Helical minibinder against a T9SS type A sorting domain

Target, a T9SS type A sorting domain-containing protein from a Rhodothermaceae bacterium: MRGARTSIQRDPAEIPNGFTLSQNYPNPFNPQTKIEFEMKDGGFAKLKVYDVLGREVATLVDEHLAAGKYTATFNAANTLASGTYVYQLEVAGHRLSGKMMLVK

Starting binder: DDDLDFRLDLFEIMRDFVEEFADQVERRMKKRGASKDDLKRFRRKRRNFREDAEELLEEFEEAREDDDDLVRRAYEILQDANREFIRFYLKYS

Predicted complex (target, then binder):
Amino acid sequence: MRGARTSIQRDPAEIPNGFTLSQNYPNPFNPQTKIEFEMKDGGFAKLKVYDVLGREVATLVDEHLAAGKYTATFNAANTLASGTYVYQLEVAGHRLSGKMMLVK
Amino acid sequence: DDDLDFRLDLFEIMRDFVEEFADQVERRMKKRGASKDDLKRFRRKRRNFREDAEELLEEFEEAREDDDDLVRRAYEILQDANREFIRFYLKYS
Repeated sequence: MRGARTSIQRDPAEIPNGFTLSQNYPNPFNPQTKIEFEMKDGGFAKLKVYDVLGREVATLVDEHLAAGKYTATFNAANTLASGTYVYQLEVAGHRLSGKMMLVK
Repeated sequence: DDDLDFRLDLFEIMRDFVEEFADQVERRMKKRGASKDDLKRFRRKRRNFREDAEELLEEFEEAREDDDDLVRRAYEILQDANREFIRFYLKYS
């Protein structure tokens, strides 16, 4: 099952030196925020959003991606409560996390 | 055990993030000319959050296994604080 729909955009300019996951911007957000990440190698990427109980509330990325820089756009569903959410990128054996504040 | 250690680490991370947000809210309130009464009220809620969170951390450190009650109370402390801090954030946005 998938969460809220998102879009992802790749910057083809440079191949990154590593795998990174940036702080979302804006933060706090309402209802839209952007999450940037980098992949030095291609692989299957999963970027998911969880509430503070660890329940998955959205899937932003769940596909094979080439090396590059990416921006995922998260639009919080109207049913999500204001509060703290965690986003986690899993790719090529790496697991990176960030925290964000939804303020409706 | 390992699950309990994970829960403790997660709660500490979340507590720190909520406190960072509270600090942002207080700075915003000052910049937007919040009354002395509102600042006093907000600082009391920050203090109550810190005290409640510290008490729960001590209980986590003393626990031997995951306890549904500890997890529920952690959620309540974080969500109660978020609700109050967000209310002030919106008032002074």

The site spans the target's strands and neighbouring loops. Binder helix 1 lies across the strands, with Ile13 against target Lys99, Met14 against target Val52, Thr84 and Val86, Phe17 over target Thr84, Lys99, Met100 and Met101, and Phe21 on target Pro28 and Met101. Helix 3 mostly meets the loops. Its Tyr75 covers target Val52 and Leu53, its Asn82 hydrogen-bonds to target Thr84, and its Ile86, Tyr89 and Leu90 gather around target Val103.

All structures and outcomes here are computed predictions, untested by experiment. Each variant is built from and compared with the working design, the best binder up to that point.

1. Binder tyrosine 75 changes to lysine, and predicted affinity decreases. The tyrosine ring rests on target Val52 and Leu53, whereas the variant cannot be placed reliably on the target. A flexible, charged side chain is probably a poor cover for this nonpolar loop. Tyr75 stays.

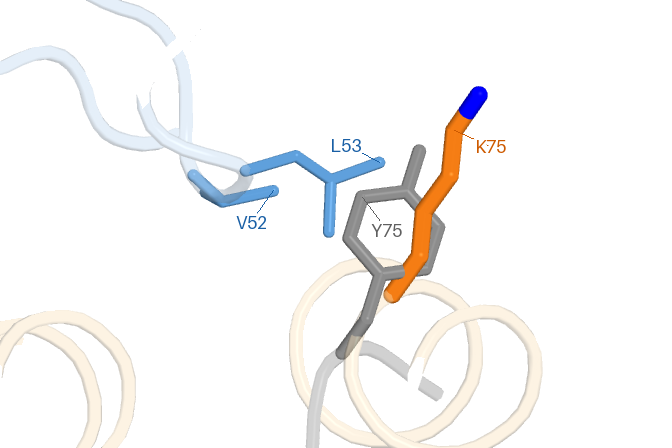
Tyrosine 75 to lysine beside target Val52 and Leu53, with the old side chain in gray, the new in orange and target residues in blue. These views use one predicted model apiece and draw its polar contacts as dashes; the text counts only contacts that most of the models share.

2. Phenylalanine 17 to leucine, with glutamine 24 to asparagine, gives a much poorer predicted binder. Binder Phe17 spreads over the strands, while Gln24 only grazes target Pro28. Leucine may fill the ring's space badly, but the variant's placement is uncertain and neither change is isolated.

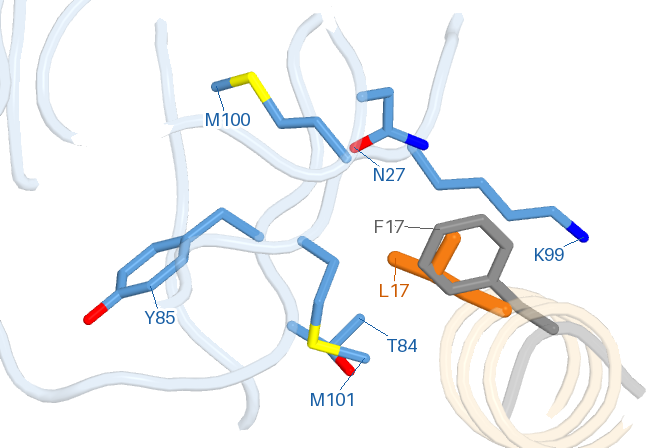
Phenylalanine 17 to leucine, near target Thr84, Lys99, Met100 and Met101.

3. This variant combines phenylalanine 17 to tyrosine, valine 71 to glutamate and tyrosine 89 to alanine. It comes out far behind in the prediction, with no dependable binding geometry. Alanine removes the ring that meets target Pro28 and Val103, glutamate brings charge near target Leu53, and tyrosine adds a hydroxyl over the strands. Any of these could contribute.

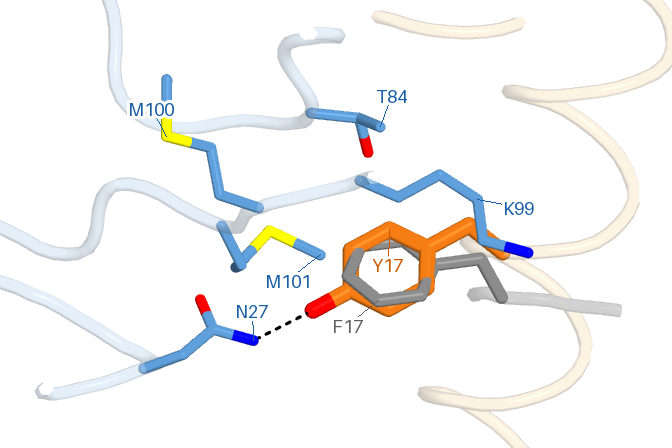
Phenylalanine 17 to tyrosine, with target Asn27, Thr84 and Lys99 to Met101.

4. Isoleucine 86 changes to glutamine, tyrosine 89 to lysine and leucine 90 to phenylalanine. The predicted effect is strongly negative. All the original side chains touch target Val103, so polar replacements plausibly spoil a hydrophobic cluster, although there is no reliable model of the new contacts. The starting binder remains the working design.

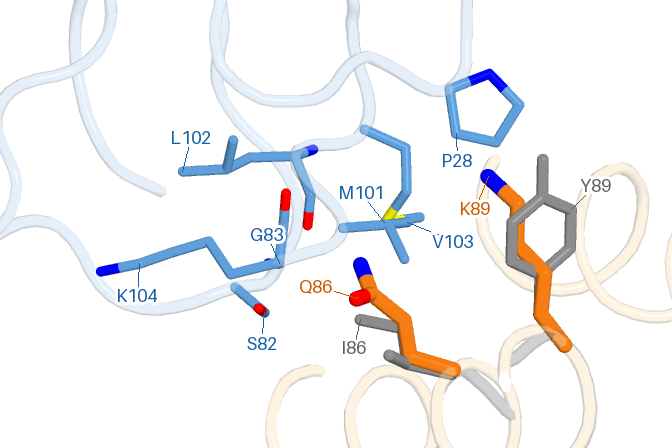
Isoleucine 86 to glutamine and tyrosine 89 to lysine, overlaid on the earlier pose near target Pro28, Ser82 and Val103.

5. With arginine 7 to methionine, methionine 14 to histidine and glutamine 24 to leucine, predicted affinity increases. Binder His14 still meets target Val52 and Thr84, trades Val86 for Tyr85, and hydrogen-bonds to Thr84. Met7 brushes target Leu53, and Leu24 has no lasting contact. Elsewhere, binder Leu10 settles on target Val52 and Leu53, Glu20 forms a salt bridge with target Lys99, and Asn82 loses its bond to target Thr84. Histidine's ability to both pack and bond may help, but the gain belongs to the whole set, which is carried forward.

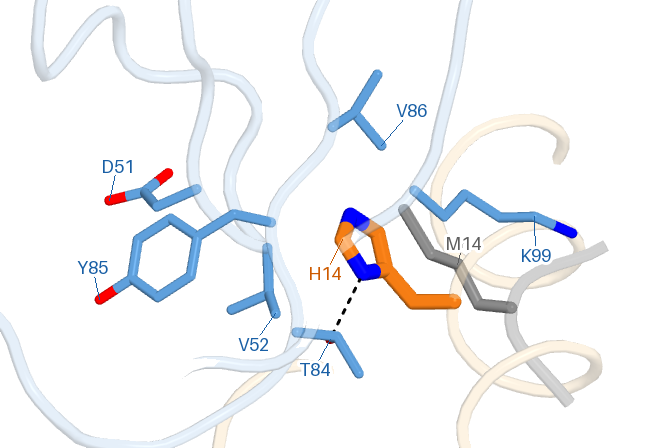
Methionine 14 to histidine, among target Asp51, Val52, Thr84, Tyr85 and Val86.

6. Changing methionine 7 to isoleucine and phenylalanine 21 to leucine makes a much poorer predicted binder. Binder Met7 is marginal to the interface, while Phe21 lies against target Met101. Losing the ring is the likelier cause, though the paired changes and an uncertain pose leave this open.

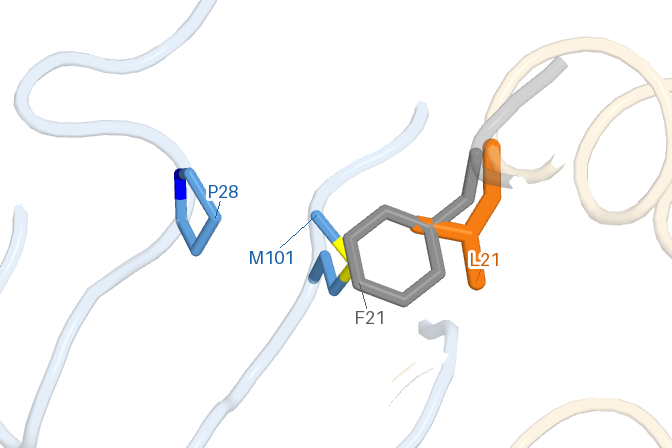
Phenylalanine 21 to leucine, beside target Pro28 and Met101.

7. Phenylalanine 17 to serine, with glutamate 76 to aspartate, leaves predicted affinity about the same. Serine gives up packing against target Met100 and Met101, but keeps Lys99 and hydrogen-bonds to Thr84. Binder His14 gains a bond to the backbone of target Asp51, and position 76 stays off the interface. The polar contacts may offset the missing ring. Neither change is kept.

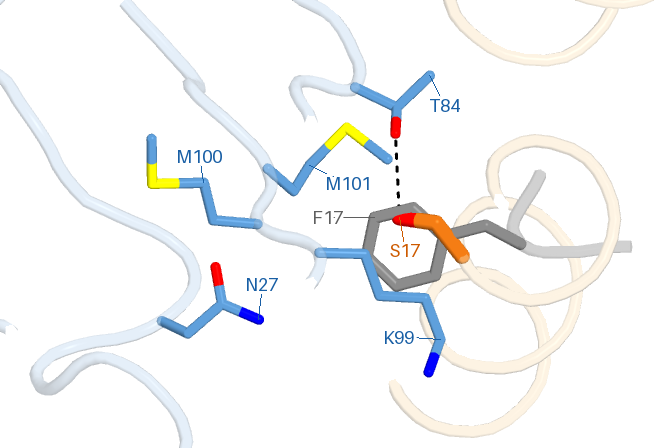
Phenylalanine 17 to serine, near target Thr84 and Lys99 to Met101.

8. Leucine 10 changes to isoleucine and leucine 90 to asparagine, and the variant comes out behind in the prediction. Binder Ile10 only skims target Val52, Leu53 and Gly54, where leucine sits closely on the first two. Asn90 exchanges packing on target Val103 for a hydrogen bond to the backbone of target Lys104. That bond apparently does not make up for the looser nonpolar contacts.

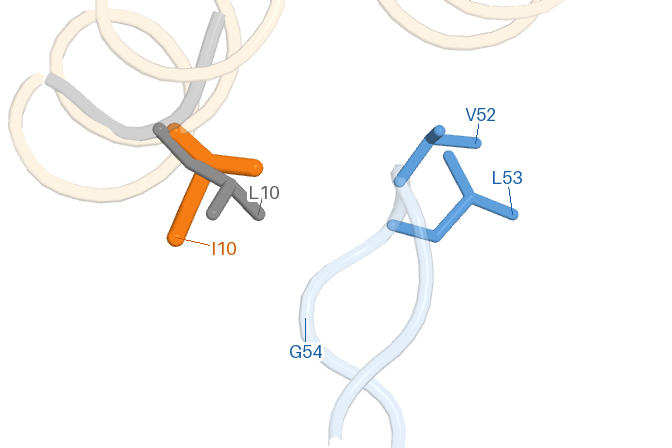
Leucine 10 to isoleucine, beside target Val52, Leu53 and Gly54.

9. Tyrosine 75 to lysine, now made in the working design from variant 5, has a strongly negative predicted effect. Lysine still reaches target Leu53 but loses Val52. As this is the only change, it supports the idea that a broad ring suits this hydrophobic pair better than a narrow, charged chain.

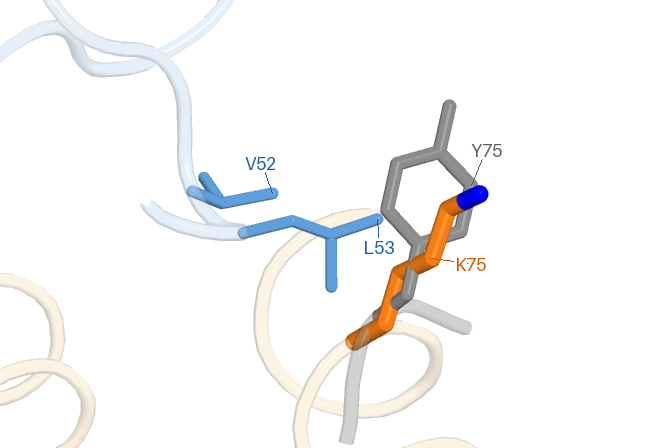
Tyrosine 75 to lysine, next to target Val52 and Leu53.

10. Phenylalanine 17 to tyrosine, glutamate 20 to asparagine and tyrosine 75 to leucine together give a poorer predicted binder. Binder Tyr17 preserves the ring's contacts and adds a hydrogen bond to target Asn27. However, neutral Asn20 drops the salt bridge with target Lys99, Leu75 misses target Val52, and Leu90 leaves target Val103. These losses may outweigh the new bond.

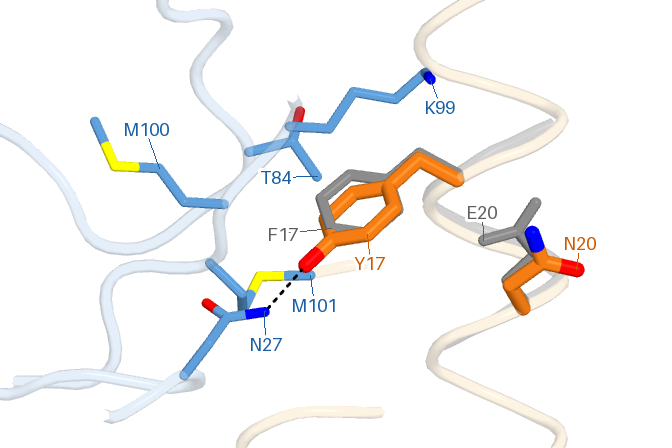
Phenylalanine 17 to tyrosine and glutamate 20 to asparagine, with target Asn27, Thr84 and Lys99 to Met101.

11. When methionine 7 changes to phenylalanine and leucine 78 to valine, predicted affinity decreases. Both positions make closer contact, Phe7 with target Leu53 and Val78 with target Val52, while binder Leu10 shifts from those residues to target Val86. The contacts do not clearly explain the decline, and variant 5 remains the working design.

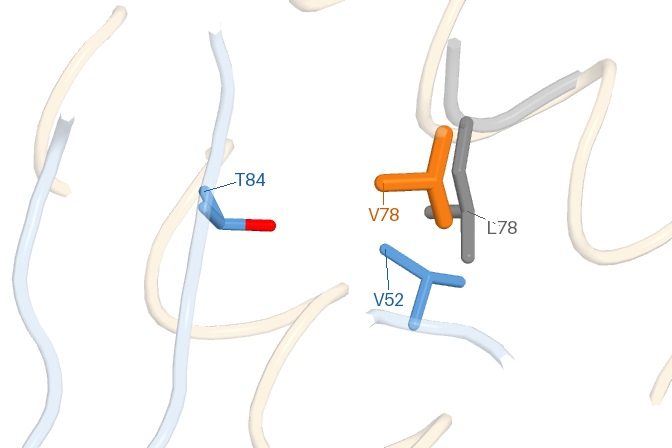
Leucine 78 to valine, near target Val52 and Thr84.

12. Phenylalanine 17 to asparagine, on its own, comes out ahead in the prediction. The amide hydrogen-bonds to target Thr84 and the backbone of Met100, staying against Lys99 but leaving Met101. Binder Leu10 moves from the loop to target Val86, which Ile13 also reaches, and His14 bonds to the backbone of target Asp51. Asparagine both donates and accepts hydrogen bonds, so it probably satisfies polar groups that the ring merely covers. This becomes the working design.

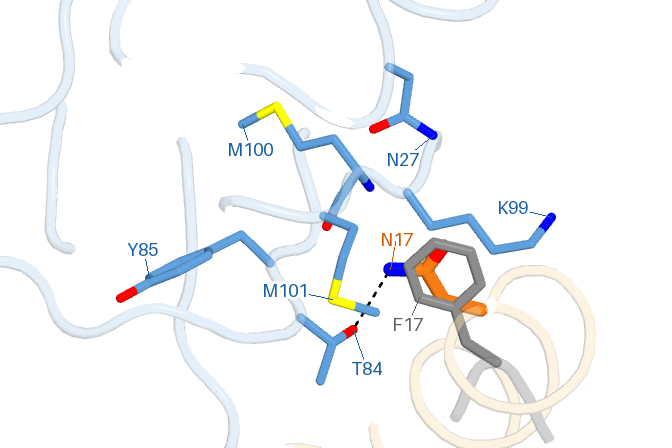
Phenylalanine 17 to asparagine, among target Thr84, Tyr85, Lys99 and Met100.

13. Aspartate 9 to glutamate and isoleucine 13 to leucine yield a better predicted binder. Binder Asp9 has no stable partner, but the longer Glu9 forms a salt bridge with target Arg95. Leu13 retains target Val86 and Lys99 and adds Ser97, perhaps because it branches farther from the backbone. Their separate contributions are unknown, and both enter the working design.

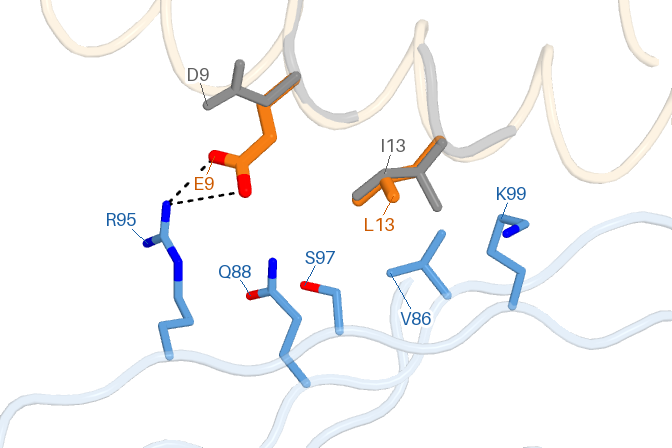
Isoleucine 13 to leucine and aspartate 9 to glutamate, with target Val86, Arg95, Ser97 and Lys99.

14. Asparagine 17 changes to histidine and asparagine 82 to tryptophan. Predicted affinity decreases sharply, and no trustworthy pose emerges. Histidine may fail to reproduce the amide's bonds to target Thr84 and Met100, and tryptophan may be too bulky where binder Asn82 meets target Gly83.

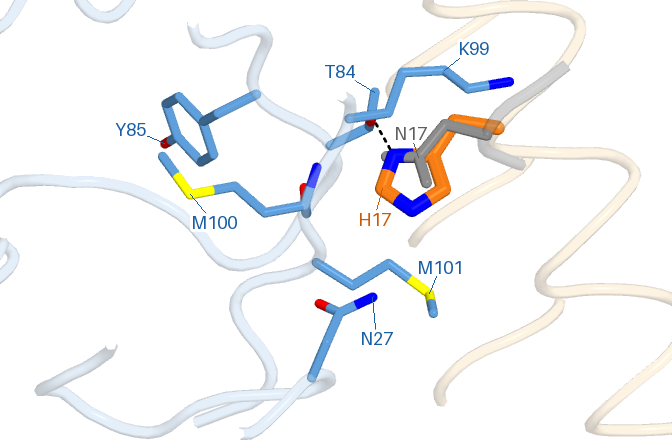
Asparagine 17 to histidine, near target Thr84, Lys99 and Met100.

15. For phenylalanine 21 to asparagine, leucine 24 to phenylalanine and leucine 90 to serine, the predicted effect is strongly negative. In the working design Phe21 spans target Pro28, Met101 and Val103, of which Asn21 keeps only Met101. Binder position 24 loses target Pro28 and position 90 loses target Val103, while Tyr89 and Ile86 also slip off these two residues. The hydrophobic cluster at this end seems to come apart.

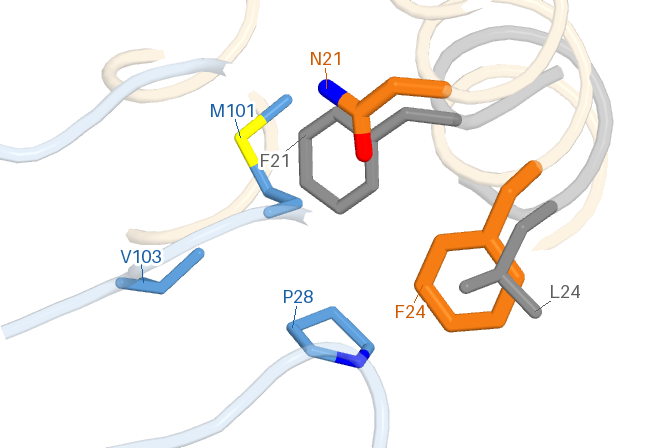
Phenylalanine 21 to asparagine and leucine 24 to phenylalanine, by target Pro28, Met101 and Val103.

16. A variant with asparagine 17 to threonine, phenylalanine 21 to tyrosine and valine 71 to leucine falls far behind in the prediction. Threonine touches target Thr84 and Lys99 but makes neither of asparagine's hydrogen bonds. Binder Tyr21 and Leu71 keep their predecessors' contacts, while Val18, Tyr89 and Leu90 lose packing. The missing bonds are a plausible cause, though not an isolated one.

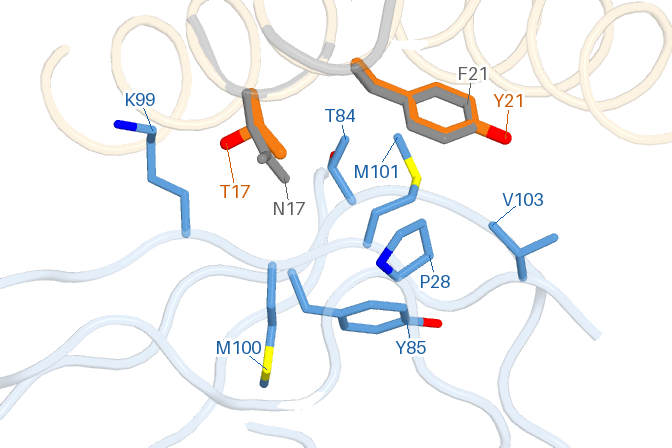
Asparagine 17 to threonine and phenylalanine 21 to tyrosine, with target Pro28, Thr84, Lys99 to Met101 and Val103.

17. Glutamate 54 to lysine comes out roughly level in the prediction. This position on binder helix 2 has no consistent target contact with either side chain, which probably explains why reversing its charge matters little, even though Leu24 loses touch with target Pro28. The change is not kept.

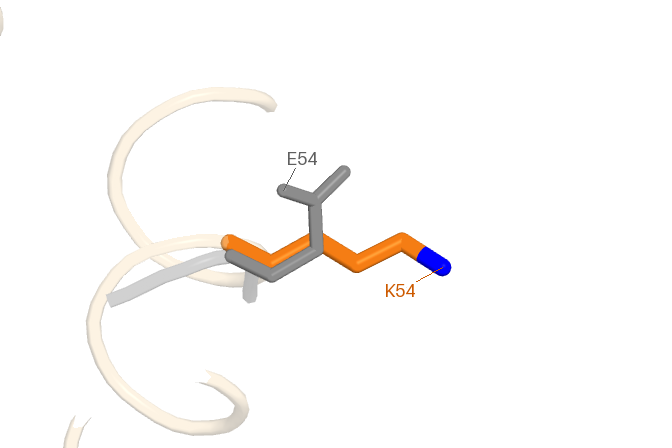
Glutamate 54 to lysine, with no target residue near enough to show.

18. Leucine 13 changes to phenylalanine, and predicted affinity decreases greatly. The ring keeps target Val86, Ser97 and Lys99 and adds Gly98. Around it, however, binder Phe6 loses target Tyr50, Glu9 loses its salt bridge with target Arg95, and Asp16 leaves target Lys99. The larger side chain may prop this stretch of helix away from the strands.

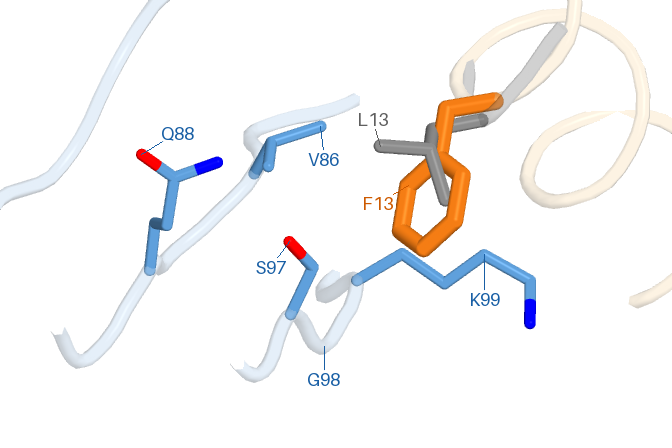
Leucine 13 to phenylalanine, among target Val86, Gln88, Ser97, Gly98 and Lys99.

The best design is variant 13, a far better predicted binder than the start, with a confidently modelled interface. It carries Met7, His14 and Leu24 from variant 5, Asn17 from variant 12, and its own Glu9 and Leu13.

Final binder: DDDLDFMLELFELHRDNVEEFADLVERRMKKRGASKDDLKRFRRKRRNFREDAEELLEEFEEAREDDDDLVRRAYEILQDANREFIRFYLKYS

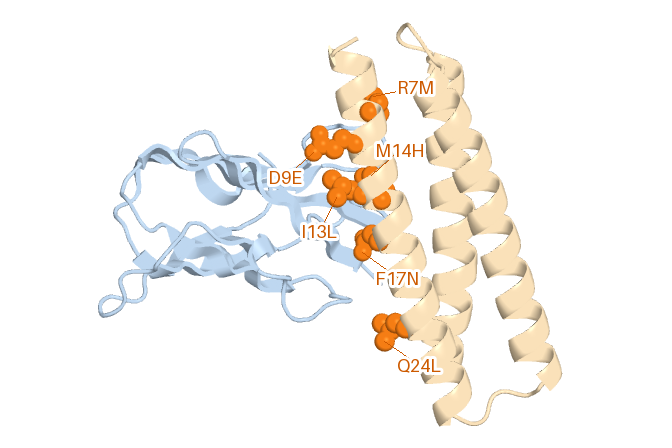
The final complex, with the target in pale blue, the binder in pale orange and side chains that differ from the start as orange spheres.

Against this target, the predictions favor a hydrogen-bonding centre flanked by hydrophobic packing. At the centre, binder His14 bonds to target Thr84 and the Asp51 backbone, and binder Asn17 to target Thr84 and the Met100 backbone. Only the asparagine's benefit is shown by a change made alone. Nearby, position 13 suits leucine much better than phenylalanine, and glutamates at 9 and 20 pair with target Arg95 and Lys99.

On the flanks, the predictions favor keeping binder Tyr75 over target Val52 and Leu53, and binder Phe21, Ile86, Tyr89 and Leu90 around the patch of target Pro28, Met101 and Val103. They disfavor lysine at 75 and, on evidence from combined changes, small or polar replacements around that patch. An added contact is not enough in itself, as several variants gain one locally, lose others nearby and are poorer predicted binders.